# A helical minibinder against a Chlorobium SET protein

A binder at this site had to satisfy several kinds of chemistry at once. The target, nuclear protein SET from Chlorobium (possibly a single domain of it), presented tyrosine and aliphatic side chains among exposed backbone groups and charges of both signs. Covering the nonpolar surface would release water, but any polar group covered along with it would need a new partner.

Target sequence: MKHNVTIAASSVSGRGAFASNKIMNGAVIERCPALEVTDKDIGGELLNYVFYGSRENSRLVVMGNGMLFNHSFTPNVAYYLEQTDIGHELILYALRDIEKGEELFYNYGDEWWATRQG

Starting binder, a 64-residue minibinder: QSEIEEIMLAMVERFKELAARAEGEEEVKREFRQLMVEIEQKFPRPFTFEVQRMMHKILQELLQ

Predicted complex (target, then binder):
Amino acid sequence: MKHNVTIAASSVSGRGAFASNKIMNGAVIERCPALEVTDKDIGGELLNYVFYGSRENSRLVVMGNGMLFNHSFTPNVAYYLEQTDIGHELILYALRDIEKGEELFYNYGDEWWATRQG
Amino acid sequence: QSEIEEIMLAMVERFKELAARAEGEEEVKREFRQLMVEIEQKFPRPFTFEVQRMMHKILQELLQ
Repeated sequence: MKHNVTIAASSVSGRGAFASNKIMNGAVIERCPALEVTDKDIGGELLNYVFYGSRENSRLVVMGNGMLFNHSFTPNVAYYLEQTDIGHELILYALRDIEKGEELFYNYGDEWWATRQG
Repeated sequence: QSEIEEIMLAMVERFKELAARAEGEEEVKREFRQLMVEIEQKFPRPFTFEVQRMMHKILQELLQ
């Protein structure tokens, strides 16, 4: 199985996700199994890592490396939720060509804030 | 501003047309990712957030 992501110390913040190899724009970086739960099912530190779910009162606990990326307002990674026969997956994909060793970022909240304003 | 709205609607229509001709969900998802790359490369940041959100909703509806 191909591994596109290495977790390592980040010069930007704490730990981060890094490209293990060159990744072409549009390529799937990782398919992360995700558990959709209600707001009431989670608390504490986990609240800092979970994604928003498909419903207003739901969250996604994303497995694999998906919750370990740092944030950027100029991300090189985007994502979408996919429902499969066996559950939800968060699909992370490249917004541009990414060289081996580059840190991977997605935008944590701007998409969420834009949807609430509109 | 009107020009931005026209571009956004055109991108949405382009995605719907590509999805309609696709030979399966994997092709729809691949076309989606390529269009999102194009949007990221060609348009300013505030515009891309709104388009990306709209495109994501359309993808979810098409994949059911």

Nothing was measured in the laboratory: all structures and binding effects were computational predictions. A script chose the mutations, and each candidate was built on and compared with the template, meaning the best design up to that point.

The binder met the target with its second and third helices. These lay against the strands carrying the target's Tyr80 and Tyr93 and reached toward a short target helix containing Asp110.

## Helix 3 and the tyrosine face

F49N was predicted to be strongly unfavorable for binding. The binder's Phe49, on helix 3, had packed against target Asn107 and Asp110, whereas the asparagine candidate had no reliable bound position. A short amide may have been unable to replace the ring's reach and surface.

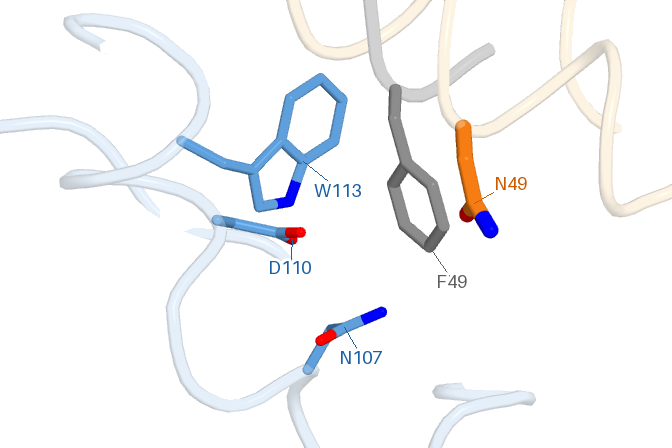
F49N near target Asn107, Asp110 and Trp113, with the old side chain gray, the new one orange and the target's residues blue. These views use one predicted model apiece and draw its polar contacts as dashes; only those that persist from model to model count as bonds in the text.

With M36F/F49Q/R53S, the binder was expected to grip the target far worse. Its Met36 had rested on target Tyr93 and its Phe49 on Asn107 and Asp110, while Arg53 had only grazed Thr115. No dependable complex emerged, and the loss could not be assigned to any one mutation.

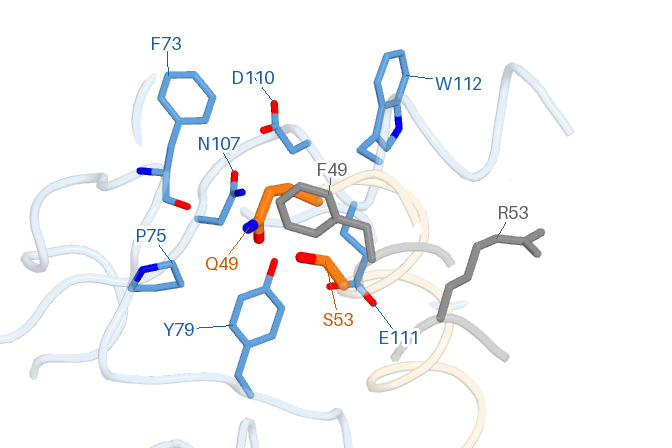
F49Q/R53S laid onto the template's pose, near target Tyr79, Asn107, Asp110 and Trp112.

Once L59V was in place, the modelled binder held the target much more weakly. Leu59 of helix 3 had lain against target Tyr80, and with valine the docking became uncertain. Valine is shorter, branches next to the backbone and suits helices less well, any of which might have disturbed that fit.

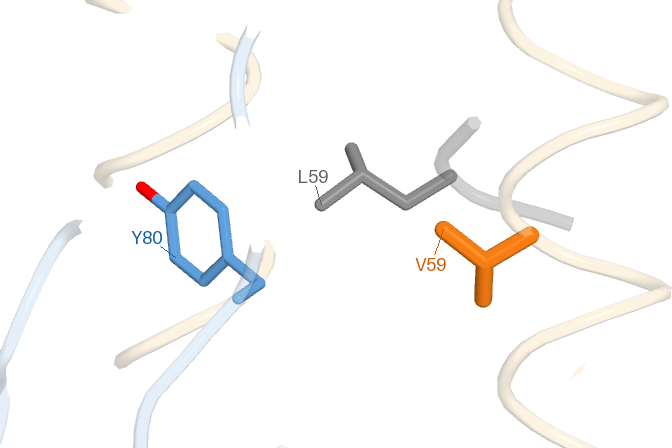
L59V laid onto the template's pose, beside target Tyr80.

The computed verdict on R33D was greatly reduced binding. Arg33, on the binder's helix 2, had packed against target Gly26, Val28, Tyr80 and Tyr93 while hydrogen bonding to the Gly26 backbone and to Tyr80. Aspartate, which gave no credible pose, has neither the long carbon chain nor the hydrogen-bond donors that this arrangement seemed to use. The starting design remained the template.

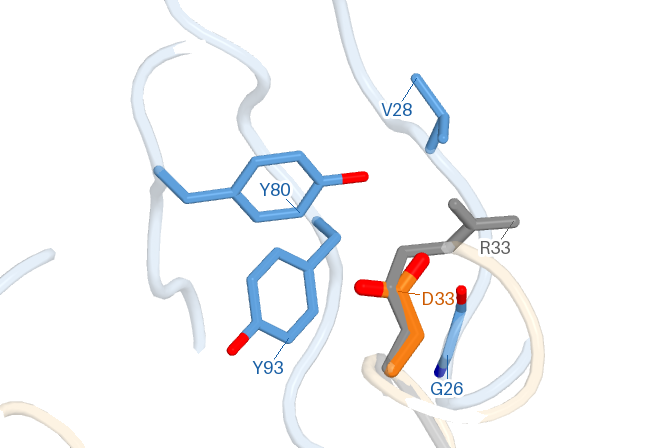
R33D laid onto the template's pose, among target Gly26, Val28, Tyr80 and Tyr93.

## Around target Leu95 and Tyr80

The binder bearing E40Y was predicted to engage the target more tightly than the template did. Its Glu40, on helix 2, had touched target Leu95 and formed a salt bridge with Arg96. Tyrosine gave up the bridge, packed on both Pro75 and Leu95, and hydrogen bonded to the Pro75 backbone. The binder shifted, and its Arg45 left target Thr74. A ring with a polar tip probably suited this nonpolar patch better than an exposed ion pair had. This candidate became the template.

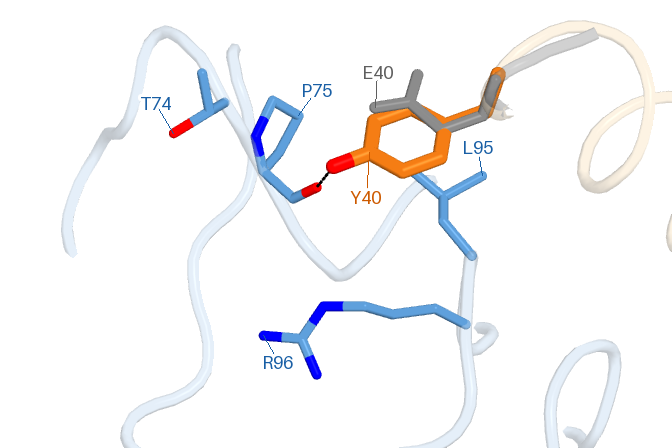
E40Y beside target Thr74, Pro75, Leu95 and Arg96.

The predicted affinity of the F32M candidate came out far behind the template's. Methionine at this helix 2 position still packed on target Tyr80, as phenylalanine had, but the binder's Gln60 lost its hydrogen bond to the target's Leu81 backbone. A rigid ring may have braced the interface better than a flexible chain, although the contacts hardly accounted for so large a drop.

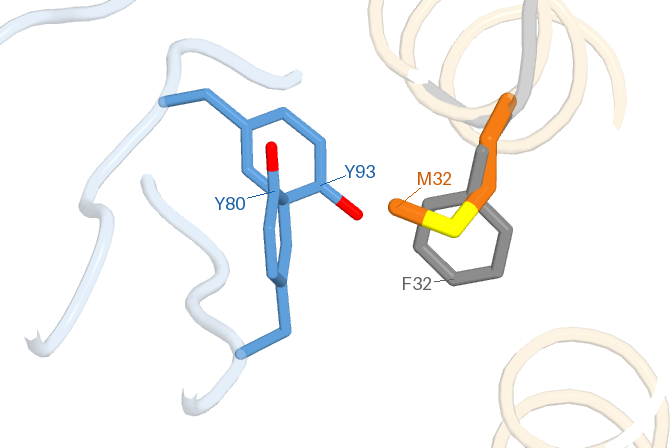
F32M next to target Tyr80 and Tyr93.

R33W was computed to be highly unfavorable for binding. The contacts of the binder's arginine with target Gly26, Val28, Tyr80 and Tyr93 gave way to an unresolved binding mode. Tryptophan offers ample surface, but its broad, stiff ring probably could not follow the path of a slender side chain.

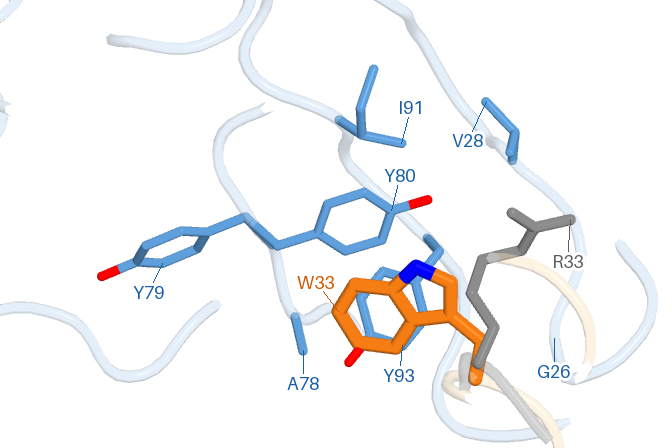
R33W laid onto the template's pose, near target Gly26, Val28, Tyr80 and Tyr93.

With L59A, the binder was predicted to grip the target worse. Alanine made no lasting contact where leucine had met target Tyr80. The binder moved, bringing its Pro46 onto target Phe73 and breaking the bond from its Gln60 to the Leu81 backbone. Lost packing was a likely cause, but size could not be the whole explanation at this position, since the larger valine had caused a steeper fall on the earlier template.

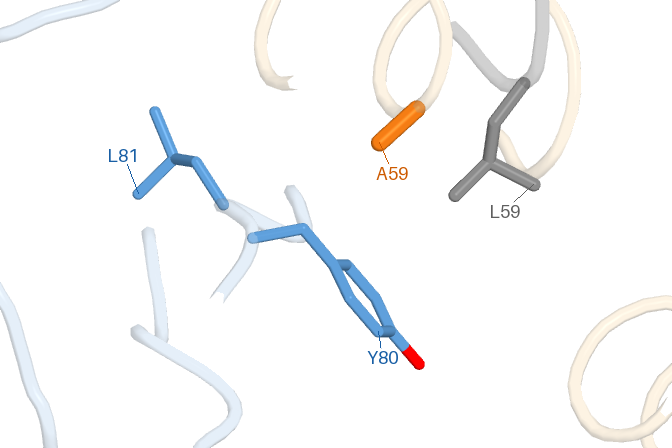
L59A beside target Tyr80 and Leu81.

With R33M in place, the model suggested that the binder held the target less well. Methionine preserved the packing on target Val28, Tyr80 and Tyr93, but not the hydrogen bonds to Gly26 and Tyr80. As the pose shifted, the binder's Phe32 gained target Tyr93 and its Val37 left Asn25. The milder loss, compared with aspartate or tryptophan, suggested that a slim nonpolar chain did part of arginine's job and that the guanidinium group did the rest.

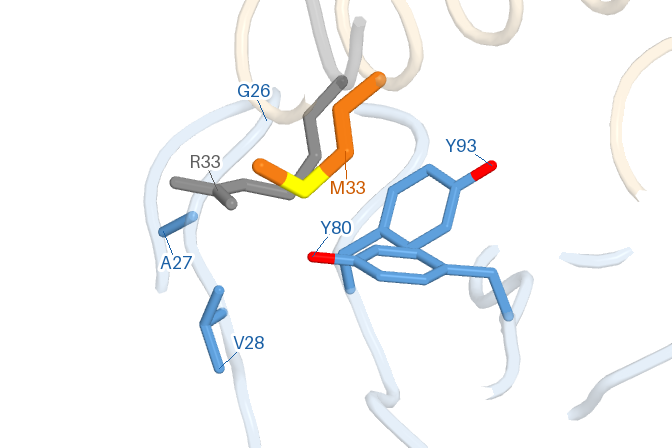
R33M among target Gly26, Val28, Tyr80 and Tyr93.

## The Glu82 rim and the flanks of the interface

The predicted verdict on K29R was improved binding. At this helix 2 position, lysine and arginine both packed on target Glu82, formed a salt bridge with it and lay near the like charge of target Arg31. The differences appeared elsewhere as the binder settled into a new position. Its Arg45 met target Asp110 and its Gln52 hydrogen bonded to the Tyr79 backbone. Its Glu26 also moved away from the like-charged target Glu82, while its Val37 lost Asn25. The benefit may have come from this rearrangement, and K29R joined E40Y in the template.

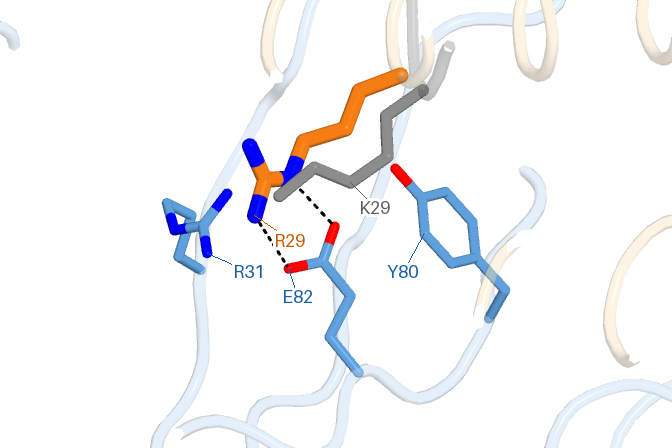
K29R near target Arg31, Tyr80 and Glu82.

The binder bearing V37L/Q41M/R53K was expected to engage the target far less tightly than the template did. Its Val37 had packed on target Leu95, Gln41 had skimmed Asn25 and Leu95, and Arg53 had lacked a regular partner. The candidate could not be placed with any certainty. Crowding near Leu95 was conceivable, but no mutation was tested alone.

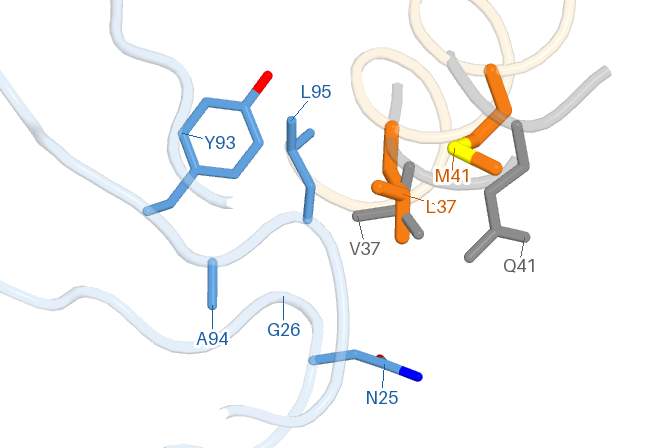
V37L/Q41M near target Asn25, Tyr93 and Leu95.

The computed affinity of the F49H candidate fell behind that of the template. By this stage the binder's Phe49 had no persistent target contact, and histidine merely brushed target Gly109 and Asp110. Meanwhile the binder's Arg45 lost Asp110 and its Gln52 lost the Tyr79 backbone. In this setting the polar ring apparently unsettled its neighbors without finding a firm partner.

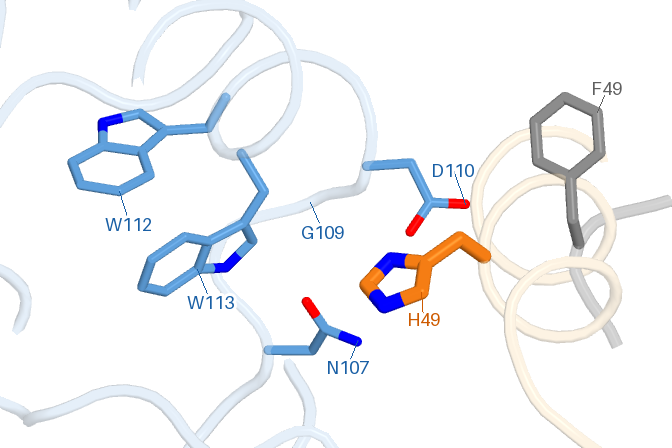
F49H near target Asn107, Gly109, Asp110 and Trp113.

R29E/V37R/L59M was predicted to be very unfavorable for binding, and it yielded no trustworthy pose. It put a negative charge where the binder's Arg29 had paired with target Glu82 and a positive one where Val37 had packed on Leu95, and it replaced the leucine resting on Tyr80. Repulsion and the burial of charge were both plausible, but their effects could not be separated.

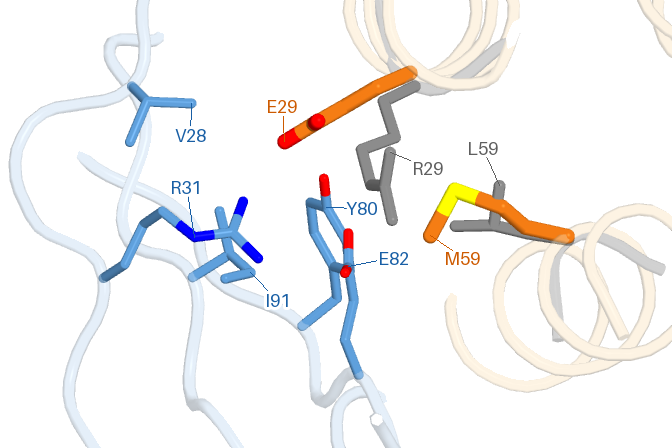
R29E/L59M laid onto the template's pose, near target Arg31, Tyr80 and Glu82.

With R53A/Q60R/L63Y, the modelled binder gripped the target much worse. All three positions lay on helix 3. Arg53 had made no sustained contact, Gln60 had lightly touched target Leu81, Glu82 and Gln83, and Leu63 had just reached Glu82. Such faint contacts did not explain why the candidate lacked a well-defined bound position.

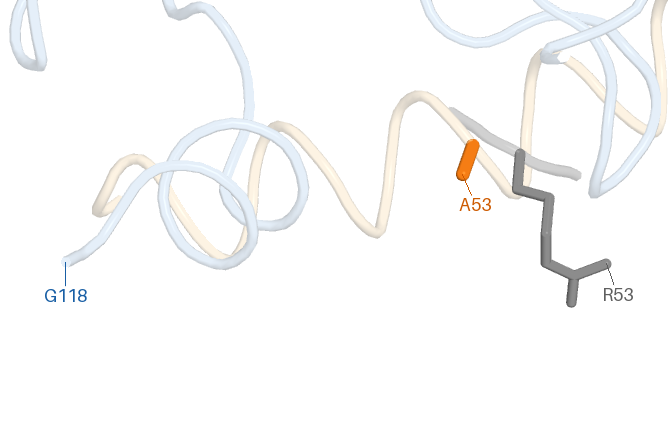
R53A near target Gly118.

## Exposed backbone and the Asp110 helix

Once R33K was in place, the binder was predicted to hold the target far more weakly. The arginine's hydrogen bond to the target's Gly26 backbone and its packing on Val28, Tyr80 and Tyr93 were replaced by an uncertain docking. Positive charge alone was evidently insufficient. Lysine's compact ammonium group may have been harder to bury among the tyrosines than either a flat guanidinium or the uncharged tip of methionine.

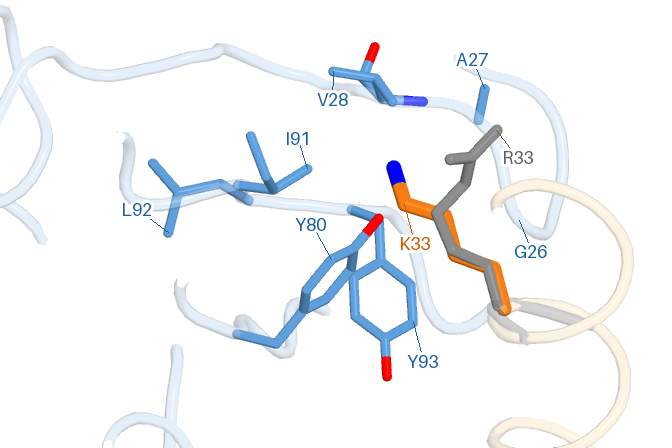
R33K laid onto the template's pose, among target Gly26, Val28, Tyr80 and Tyr93.

The modelled verdict on Q52R was reduced binding. Gln52, on the binder's helix 3, had hydrogen bonded to the target's Tyr79 backbone, whereas arginine made only glancing contact with Tyr79 and Asn107. The pose changed, and the binder's Arg45 came off target Asp110. The longer side chain probably overshot a backbone group that glutamine reached comfortably.

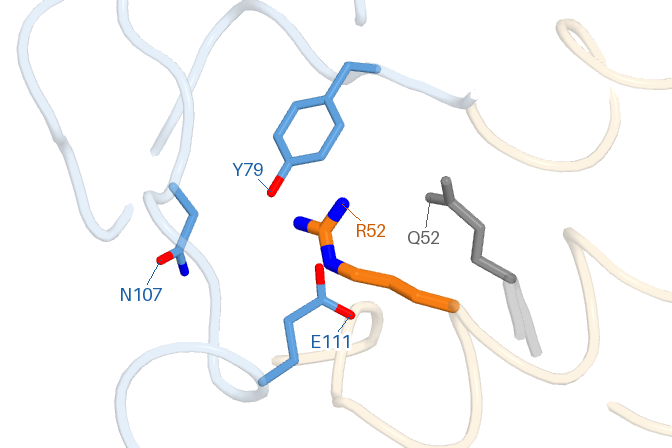
Q52R near target Tyr79, Asn107 and Glu111, with the old binder laid onto the new pose.

The binder bearing R33Y was computed to engage the target much less tightly than the template did. No convincing complex formed without the arginine that had linked the target's Gly26 backbone with Val28, Tyr80 and Tyr93. As with tryptophan, a rigid ring seemed a poor match for this space, even with a hydrogen-bonding group attached.

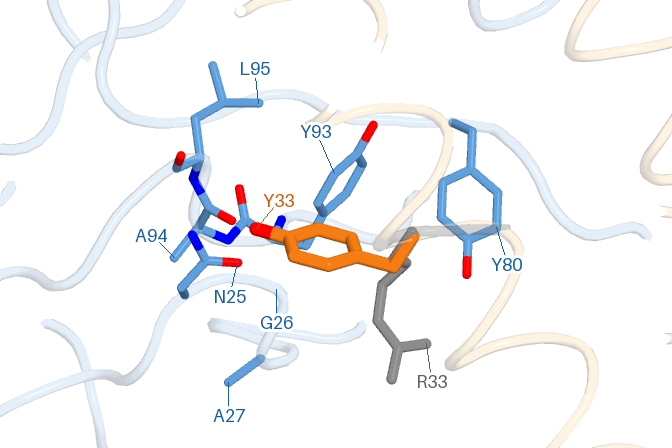
R33Y laid onto the template's pose, near target Gly26, Tyr80, Tyr93 and Leu95.

The expected affinity of the R29P/F49M/L59W candidate trailed the template's by a wide margin. The binder's Pro29 lost the salt bridge to target Glu82 and scarcely reached Tyr80. Met49 found packing on target Tyr79 and Asn107, and Trp59 stayed on Tyr80, but the binder shifted and its Arg45 left Asp110. The missing ion pair and proline's tendency to distort helices were reasonable suspects, though neither was isolated.

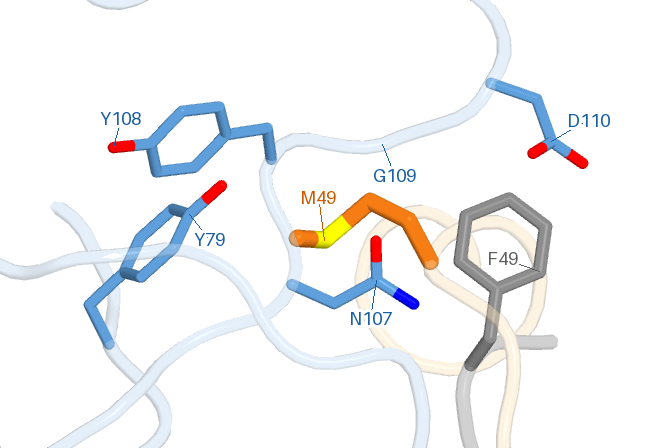
F49M near target Tyr79, Asn107 and Asp110, with the old binder laid onto the new pose.

F49H/E50R/H56Q was predicted to be favorable for binding. Where the binder's Phe49 had lacked a partner, histidine hydrogen bonded to target Asp110 and Trp113 and packed on Trp113. His56 had packed on target Tyr80 and Leu81 and bonded to the Leu81 backbone. Gln56 gave up the packing but bonded to the backbones of both Leu81 and Ala114. Position 50 made no stable contact before or after, while the binder's Arg53 gained target Trp113 and its Gln60 gained Gln83.

Because F49H alone had lowered predicted binding on the same template, the gain required at least one of its companions. Gln56 may have helped hold the target's helix within reach of His49, but the credit belonged to the set, which was carried forward whole.

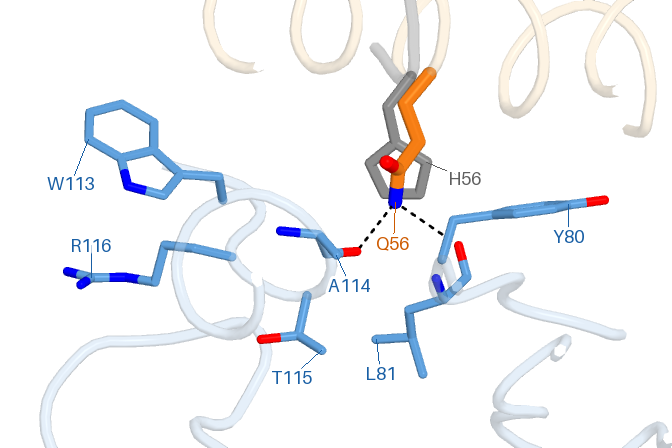
H56Q near target Tyr80, Leu81, Trp113 and Ala114.

## What the site asked of a binder

That last candidate was the best overall. It carried K29R/E40Y/F49H/E50R/H56Q, had a well-defined modelled interface and was predicted to bind far better than the starting design.

Final binder: QSEIEEIMLAMVERFKELAARAEGEEEVRREFRQLMVEIYQKFPRPFTHRVQRMMQKILQELLQ

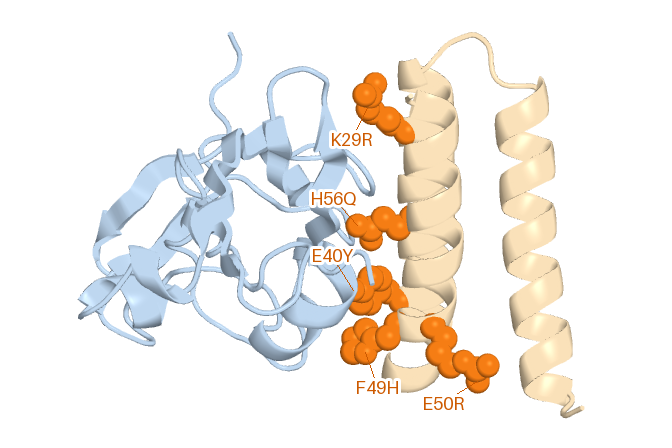
The whole final complex, with the target pale blue, the binder pale orange and the side chains that differ from the start as orange spheres.

At the center, the predictions favored arginine at binder position 33, lying against target Val28, Tyr80 and Tyr93 and bonding to the Gly26 backbone. Acidic, aromatic, methionine and lysine replacements all fared worse. They also favored phenylalanine at 32 and leucine at 59 against target Tyr80. The binder's Met36 and Val37 covered Tyr93, with Val37 also on Leu95, although neither was varied alone.

At the edges, the models preferred arginine to lysine at binder position 29, opposite target Glu82, and tyrosine to glutamate at 40. In the final complex that tyrosine packed on target Ala78 and Leu95 and hydrogen bonded to Asp110. The binder's Arg45 formed a salt bridge with Asp110, and its Glu26 formed one with target Arg31.

Along helix 3, the predictions favored neutral polar side chains able to reach the target's backbone: Gln52 to Tyr79, Gln56 to Leu81 and Ala114, and Gln60 to Gln83. The binder's His49 and Arg53 lay against target Trp113, but histidine at 49 was favored only in the company of E50R/H56Q.

The computed results argued against replacing the binder's Arg33, even with another cation, and against shortening Leu59, exchanging Phe32 for methionine, putting asparagine at 49 or lengthening Gln52 to arginine. They favored close packing over the target's tyrosines, bordered by polar groups with the reach and shape to meet their partners.